# Editing a nanobody against a Chryseobacterium DUF6759 protein

The target, a DUF6759 domain-containing protein from Chryseobacterium: MNPAAQTEREYQALIKTYKPETTDVLNSLLNDSSNSPNVSVSVENKSNCNMVLTISGNNYFKKIPIAANKTGSAMVPKNQNYNLSGMLCNSVYQKTKYIAGSFSIKLSN

The starting nanobody, numbered sequentially along its chain: QVQLVESGGGLVQVGGSLRLSCVVSGSISSIYQIGWYRQAPGKRREMVADIYIYGTTKYAGSVKGRFTISRDNAKKTSYLQMNNVKPEDTGVYYCRLRDLGEYWGQGTQVTVSS

Here is the predicted structure of the unmutated complex.
Amino acid sequence: MNPAAQTEREYQALIKTYKPETTDVLNSLLNDSSNSPNVSVSVENKSNCNMVLTISGNNYFKKIPIAANKTGSAMVPKNQNYNLSGMLCNSVYQKTKYIAGSFSIKLSN
Amino acid sequence: QVQLVESGGGLVQVGGSLRLSCVVSGSISSIYQIGWYRQAPGKRREMVADIYIYGTTKYAGSVKGRFTISRDNAKKTSYLQMNNVKPEDTGVYYCRLRDLGEYWGQGTQVTVSS
Repeated sequence: MNPAAQTEREYQALIKTYKPETTDVLNSLLNDSSNSPNVSVSVENKSNCNMVLTISGNNYFKKIPIAANKTGSAMVPKNQNYNLSGMLCNSVYQKTKYIAGSFSIKLSN
Repeated sequence: QVQLVESGGGLVQVGGSLRLSCVVSGSISSIYQIGWYRQAPGKRREMVADIYIYGTTKYAGSVKGRFTISRDNAKKTSYLQMNNVKPEDTGVYYCRLRDLGEYWGQGTQVTVSS
């Protein structure tokens, strides 16, 4: 099975139980405080394929299903490194990033 | 239910080579990260090597250049090739799988002798 087809199967499985953190992210952005232990991560999927974003860090692991042309968001503990990865149609996205503040990216391919 | 079974441990002479295998069984949709940890008597369990779903690898500094991790997604298997082994490589080697869940094997003993 090719990686894009595997990603679509994983996406369909995850959306059955996934609980969006949209309210928590919006509250964080509207009431932002420098003393908060968590910050928001937002990723726009600017592709025509569904994707699964994996965020992995010290004592943190989450998979976020992100529909084609939509944005996924989560709250993550700040001040540590994260591995961010996912399949964007047929392209691999993988990056290590130290997250100290709210973080937003747009992914296209 | 997911199970990890290590194999390939045993006695190896200093400077020799050994290959460990970890076979994953059970219902799991993906293997985001699979790797190897080791524990010598009286010491903390330490990371040896990791390999991520898209091929990125990480190694402990003490094994870099001597050990090579790989994975075969079709066989749901990870391999640790141990070359030029040293006495400090002695310990129980555990396979670790991380995806939504975290799973550990029972361990396989590696003993490096002169």

Every structure and outcome here is a computer prediction, not a laboratory measurement.

1. Q: Which is predicted to bind more tightly, the starting parent or a design with D to E at position 99? A: The parent, by far. Its D99, in CDR3, forms a salt bridge with target K63 while sitting near the like charge of target E10. Glutamate keeps the charge and reaches farther, which may upset that balance in this parent, but the model finds no reliable pose to check.

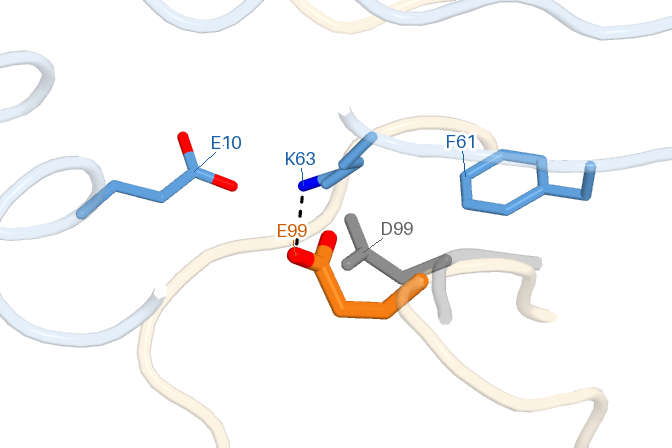
D to E at binder position 99 beside target E10, F61 and K63, with the old side chain gray, the new one orange and target residues blue. Here and below, any dashes link polar atoms that lie close in one sampled model; a bond that most other predictions lack is treated as absent in the text.

2. Q: Would Y to G at position 52, Y to D at 54, R to Y at 98 and D to N at 99 likely compromise the nanobody's hold? A: Yes, the predicted hold weakens sharply. In the parent's CDR2, Y52 grazes target N83 and Q94, and Y54 lies against target S85, G86, M87 and V92. In CDR3, R98 rests on target F61. Two rings and the charge facing target K63 vanish together, so no single edit can be blamed.

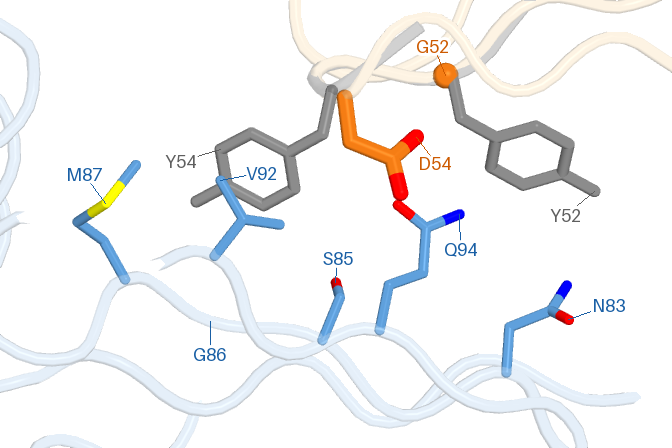
The edits Y to G at 52 and Y to D at 54, overlaid on the parent's pose near target N83, M87, V92 and Q94.

3. Q: How does predicted affinity change with L to Y at position 100? A: It rises. Like leucine, this CDR3 tyrosine sits against target F61 and K63, and its broad ring plausibly covers them better. Elsewhere, binder Y32 gains a hydrogen bond to target S85, and binder Y52 settles against target N83 and Q94. Binder S30 loses its hydrogen bond to target E10, but binder D99 no longer crowds that acid. This design becomes the parent.

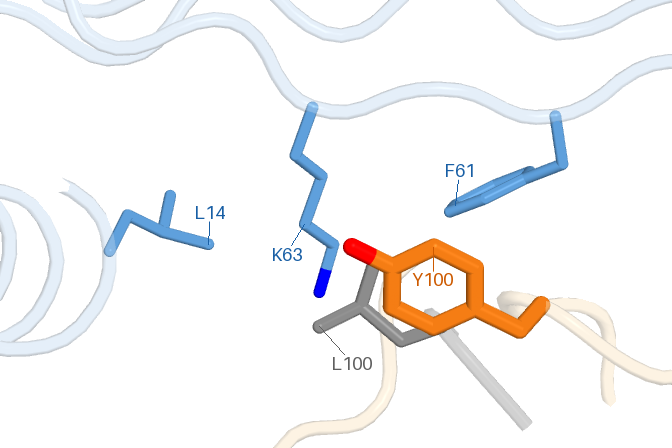
L to Y at binder position 100, with target L14, F61 and K63.

4. Q: What does Y to S at position 54 do to recognition of the target? A: Predicted recognition suffers badly. The parent's Y54 covers G86, M87 and V92 on the target's strands. Serine keeps a hydroxyl but drops the ring, suggesting that this largely nonpolar patch needs a broad side chain.

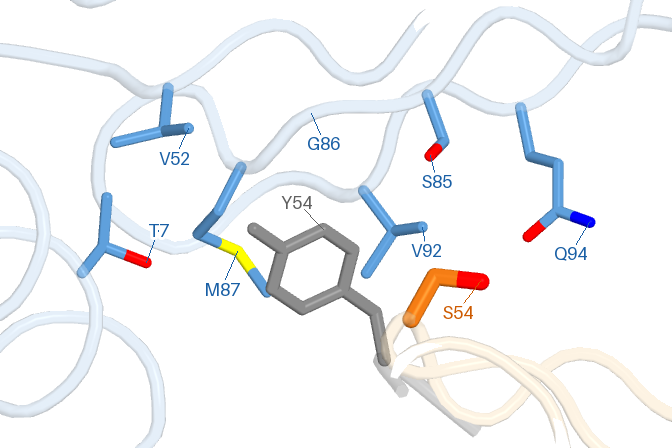
Y to S at binder position 54, overlaid on the parent's pose near target G86, M87 and V92.

5. Q: Is a design with Y to H at position 52, Y to R at 54, T to N at 56 and Y to V at 100 a stronger or weaker binder than the parent? A: Much weaker, by prediction. Three tyrosines go at once, including Y52, which hydrogen bonds to target N83, and so does the threonine resting on target Q94. Lost packing is a plausible cause, though the edits cannot be separated.

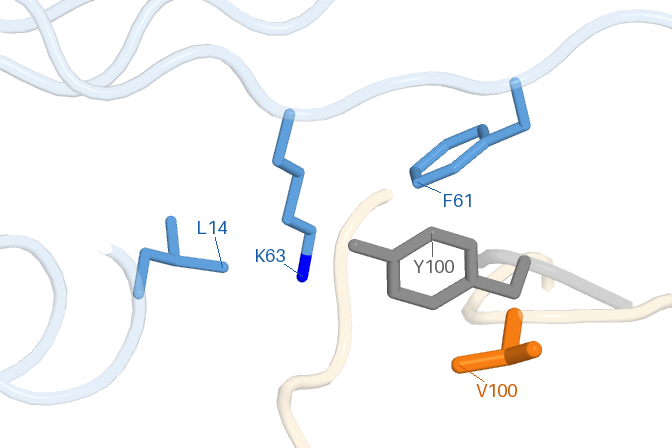
Y to V at binder position 100, overlaid on the parent's pose near target L14, F61 and K63.

6. Q: With Y to E at position 54, does the nanobody bind more or less avidly? A: Far less avidly, the model predicts. Glutamate is longer than serine, but it offers a charge where the ring meets target G86, M87 and V92. Burying that charge would probably be costly.

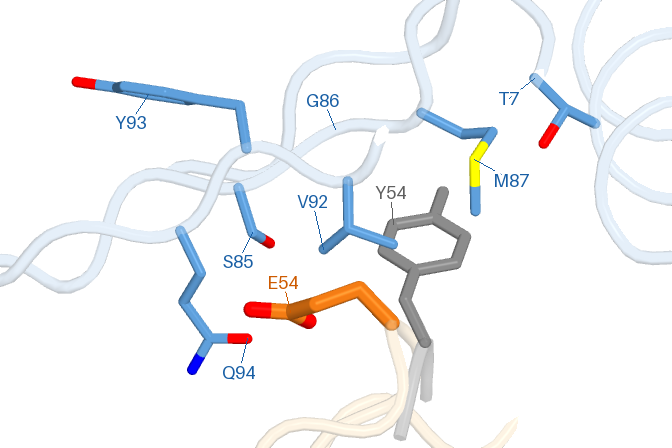
Y to E at binder position 54, overlaid on the parent's pose near target G86, M87 and V92.

7. Q: Between the parent and a design with Y to D at position 32, which should bind more tightly? A: The parent, by a wide predicted margin. Its Y32, in CDR1, lies across target T54, S56 and F61 and hydrogen bonds to target S85. A short, charged aspartate is unlikely to do both jobs.

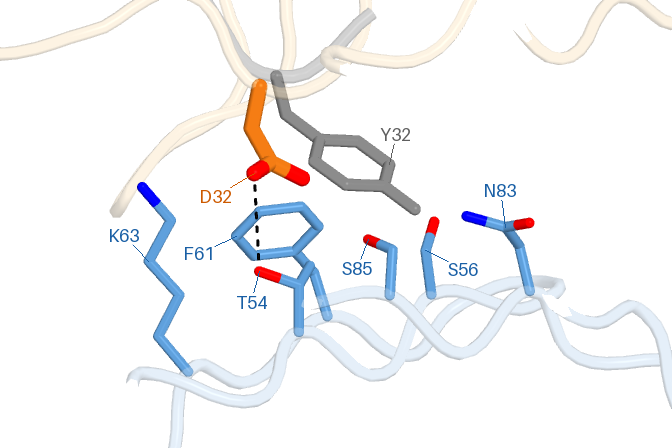
Y to D at binder position 32, with target T54, S56, F61 and S85.

8. Q: Is T to E at position 56 likely to loosen the nanobody's grip? A: Yes, the modelled grip is far looser. The parent's T56, in CDR2, nestles against target Q94. A longer, charged side chain may fit poorly there, although no dependable pose emerges to show how.

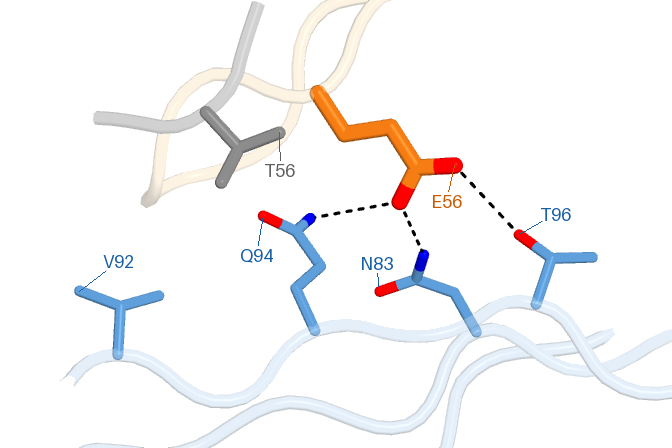
T to E at binder position 56, with target N83, V92 and Q94.

9. Q: What happens to predicted affinity with Y to L at both positions 52 and 54, D to P at 99 and Y to F at 100? A: It falls steeply. The leucines remain hydrophobic but lack flat rings, and L52 cannot hydrogen bond through its side chain to target N83. Proline removes the salt bridge to target K63 and constrains the backbone, while F100 loses only a hydroxyl. Any of these could contribute.

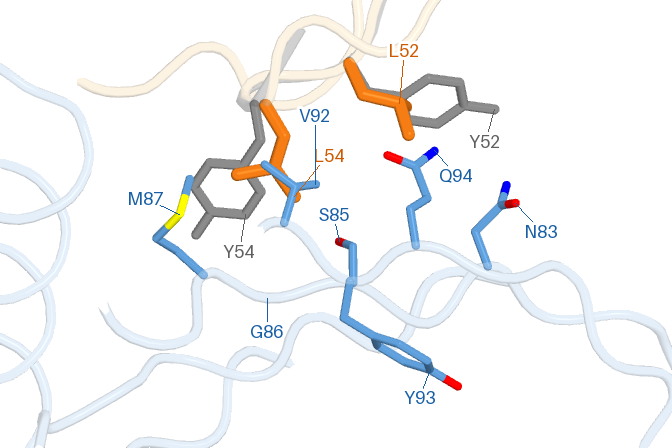
Y to L at binder positions 52 and 54, overlaid on the parent's pose near target N83, M87, V92 and Q94.

10. Q: How does T to D at position 56 affect recognition? A: It is predicted to suffer greatly. Aspartate is close to threonine in size, yet fares poorly just as glutamate does. That points to negative charge, more than length alone, as the likely trouble beside target Q94.

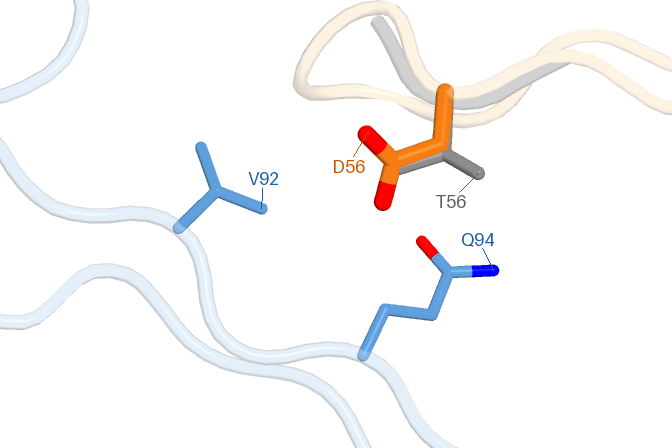
T to D at binder position 56, overlaid on the parent's pose near target V92 and Q94.

11. Q: Do S to Q at position 30, Y to S at 32, R to N at 98 and Y to F at 100 make a stronger or weaker binder? A: A far weaker one in the prediction. The parent's S30, in CDR1, hydrogen bonds to target K63, and its R98 reaches the backbone of target G57 and Y60. Shortening residues 32 and 98 probably also uncovers target F61, though no edit is tested alone.

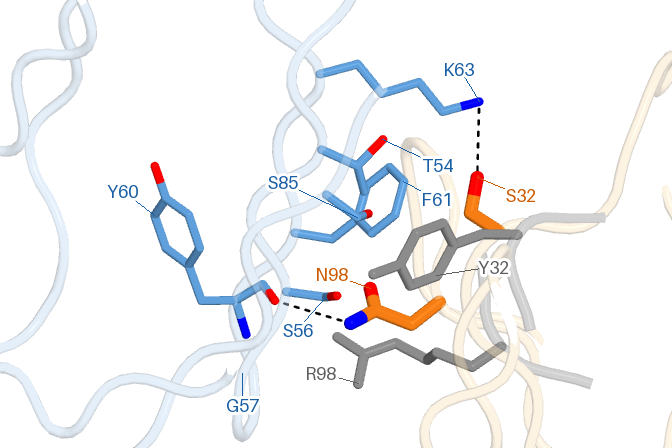
Y to S at binder position 32 and R to N at 98, with target S56, G57, Y60, F61 and S85.

12. Q: Is binding more or less avid with Y to W at position 32, T to N at 56, R to S at 98 and D to H at 99? A: Predicted binding is much less avid. Tryptophan is aromatic but lacks the hydroxyl that tyrosine offers target S85. Serine lacks arginine's reach to the target backbone, and histidine gives up the negative charge facing target K63. Their separate effects, and that of N56, remain unknown.

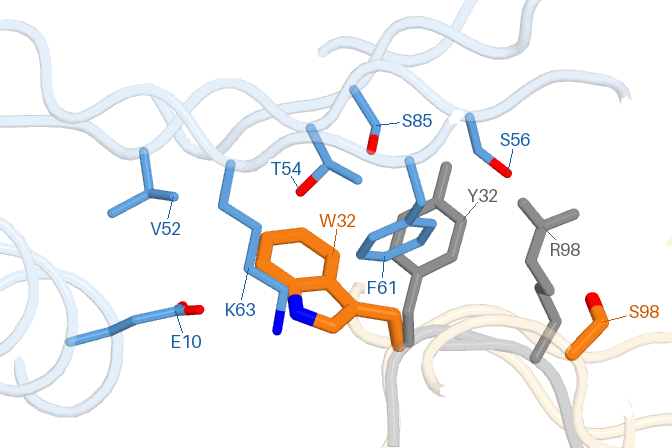
Y to W at binder position 32 and R to S at 98, overlaid on the parent's pose near target T54, S56, F61 and S85.

13. Q: Which holds the target more tightly, the parent or a design with Y to G at position 100? A: The parent is predicted to, by a long way. Glycine leaves no side chain to cover target F61 and K63, and may make CDR3 floppier. Tyrosine outperforms both leucine and glycine here, so a large contact surface seems to matter.

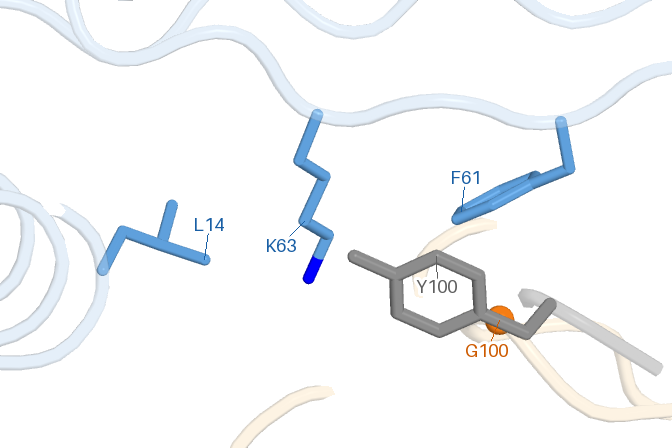
Y to G at binder position 100, with target L14, F61 and K63.

14. Q: Would I to R at position 31 likely compromise the nanobody's hold? A: Unlikely, as the predicted hold tightens greatly. The parent's I31, in CDR1, has no lasting target contact. Arginine is long and positive enough to engage a target helix, forming a salt bridge with E10, lying along Q6 and T7, and hydrogen bonding to T7 and the P3 backbone. Its own backbone bonds to target K63.

The pose shifts too. Binder Q33 now bonds to target S56 and touches target F61, while binder Y32 leaves target T54 and F61. Binder S30 swaps its bond from target K63 to Q6. This design becomes the parent.

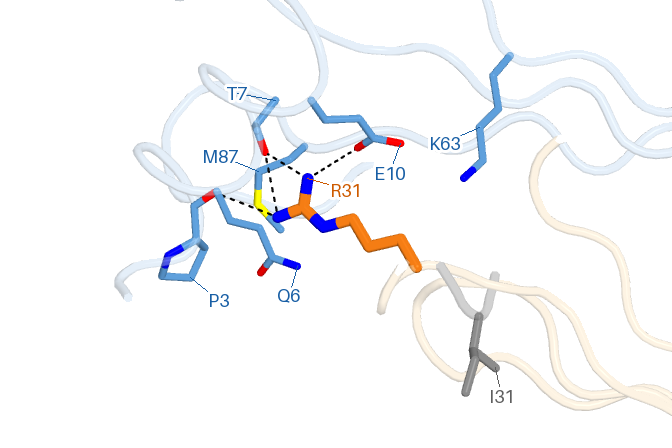
I to R at binder position 31, with target P3, Q6, T7, E10 and K63.

15. Q: Where does predicted affinity go with S to H at position 29, I to P at 53, T to G at 56 and D to E at 99? A: It goes up. In CDR2, P53 keeps isoleucine's contact with target T54 and adds F61, while G56 bonds to target Q94 through its backbone. E99 makes a backbone hydrogen bond to target K63, which D99 only brushes in the parent. H29, in CDR1, grazes target E10 instead of K63.

Binder S30 trades target Q6 for E10 and K63. Binder R31 adds a backbone bond to target E10 but loses packing against T7, and binder Y54 slips off target V92. No one edit can take the credit. E99 hurts the starting design, so its effect probably depends on the pose and its neighbors. All four edits carry forward.

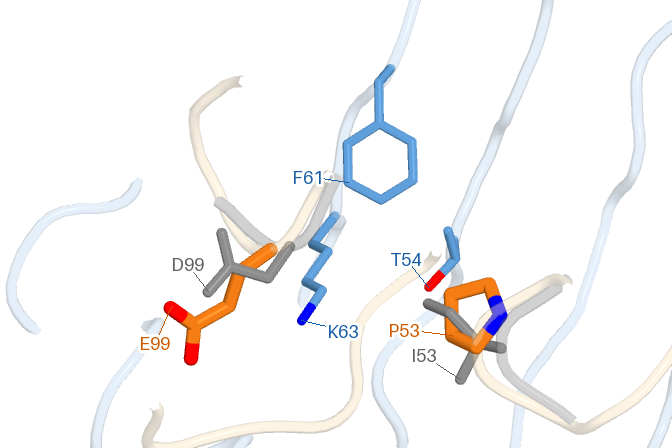
I to P at binder position 53 and D to E at 99, with target T54, F61 and K63.

16. Q: How does recognition respond to S to H at position 30, Y to H at 54, R to F at 98 and E to I at 99? A: It deteriorates severely in the model. Phenylalanine cannot replace R98's hydrogen bonds to the backbone of target G57 and N58. H54 offers target M87 a smaller, more polar ring, and H30 adds bulk beside target E10 and K63. Isoleucine could in principle keep E99's backbone bond, but with no reliable pose the cause stays open.

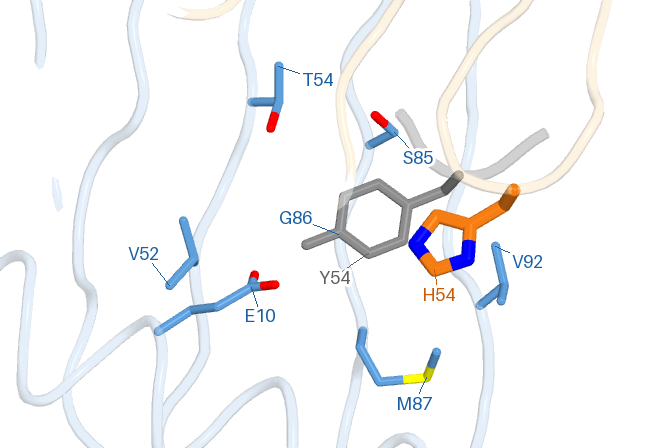
Y to H at binder position 54, overlaid on the parent's pose near target S85, G86 and M87.

The best design overall is design 15, carrying H29, R31, P53, G56, E99 and Y100. It has a confidently modelled interface and is predicted to bind far better than the start.

Its sequence: QVQLVESGGGLVQVGGSLRLSCVVSGSIHSRYQIGWYRQAPGKRREMVADIYPYGGTKYAGSVKGRFTISRDNAKKTSYLQMNNVKPEDTGVYYCRLREYGEYWGQGTQVTVSS

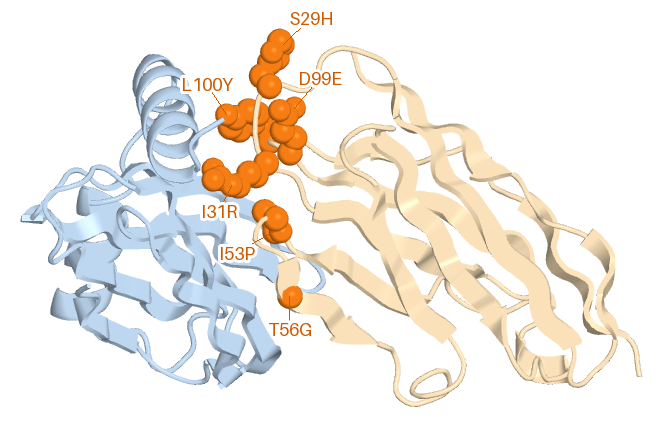
The whole final complex, with the target pale blue, the binder pale orange and side chains that differ from the start as orange spheres.

So what does this target want? The predictions most clearly favor a long, positive arginine at binder position 31, reaching target P3, Q6, T7 and E10. They favor tyrosine at 54 over target S85, G86 and M87, and tyrosine at 100, which ends up against target L14 and K63.

Other contacts in the favored design are not tested singly. Binder Q33, P53 and R98 gather around target F61, with R98 also bonding to the target backbone. Binder Y52 rests on target S56 and N83, while binder S30 and the E99 backbone bond to target K63. Position 56 appears to suit a small, neutral residue beside target Q94.

The predictions argue against acids at binder positions 54 and 56, against aspartate at 32 in the earlier pose, and against shrinking the rings at 54 or 100. They also discourage replacing several contacting tyrosines, or R98 along with other interface residues, in one step.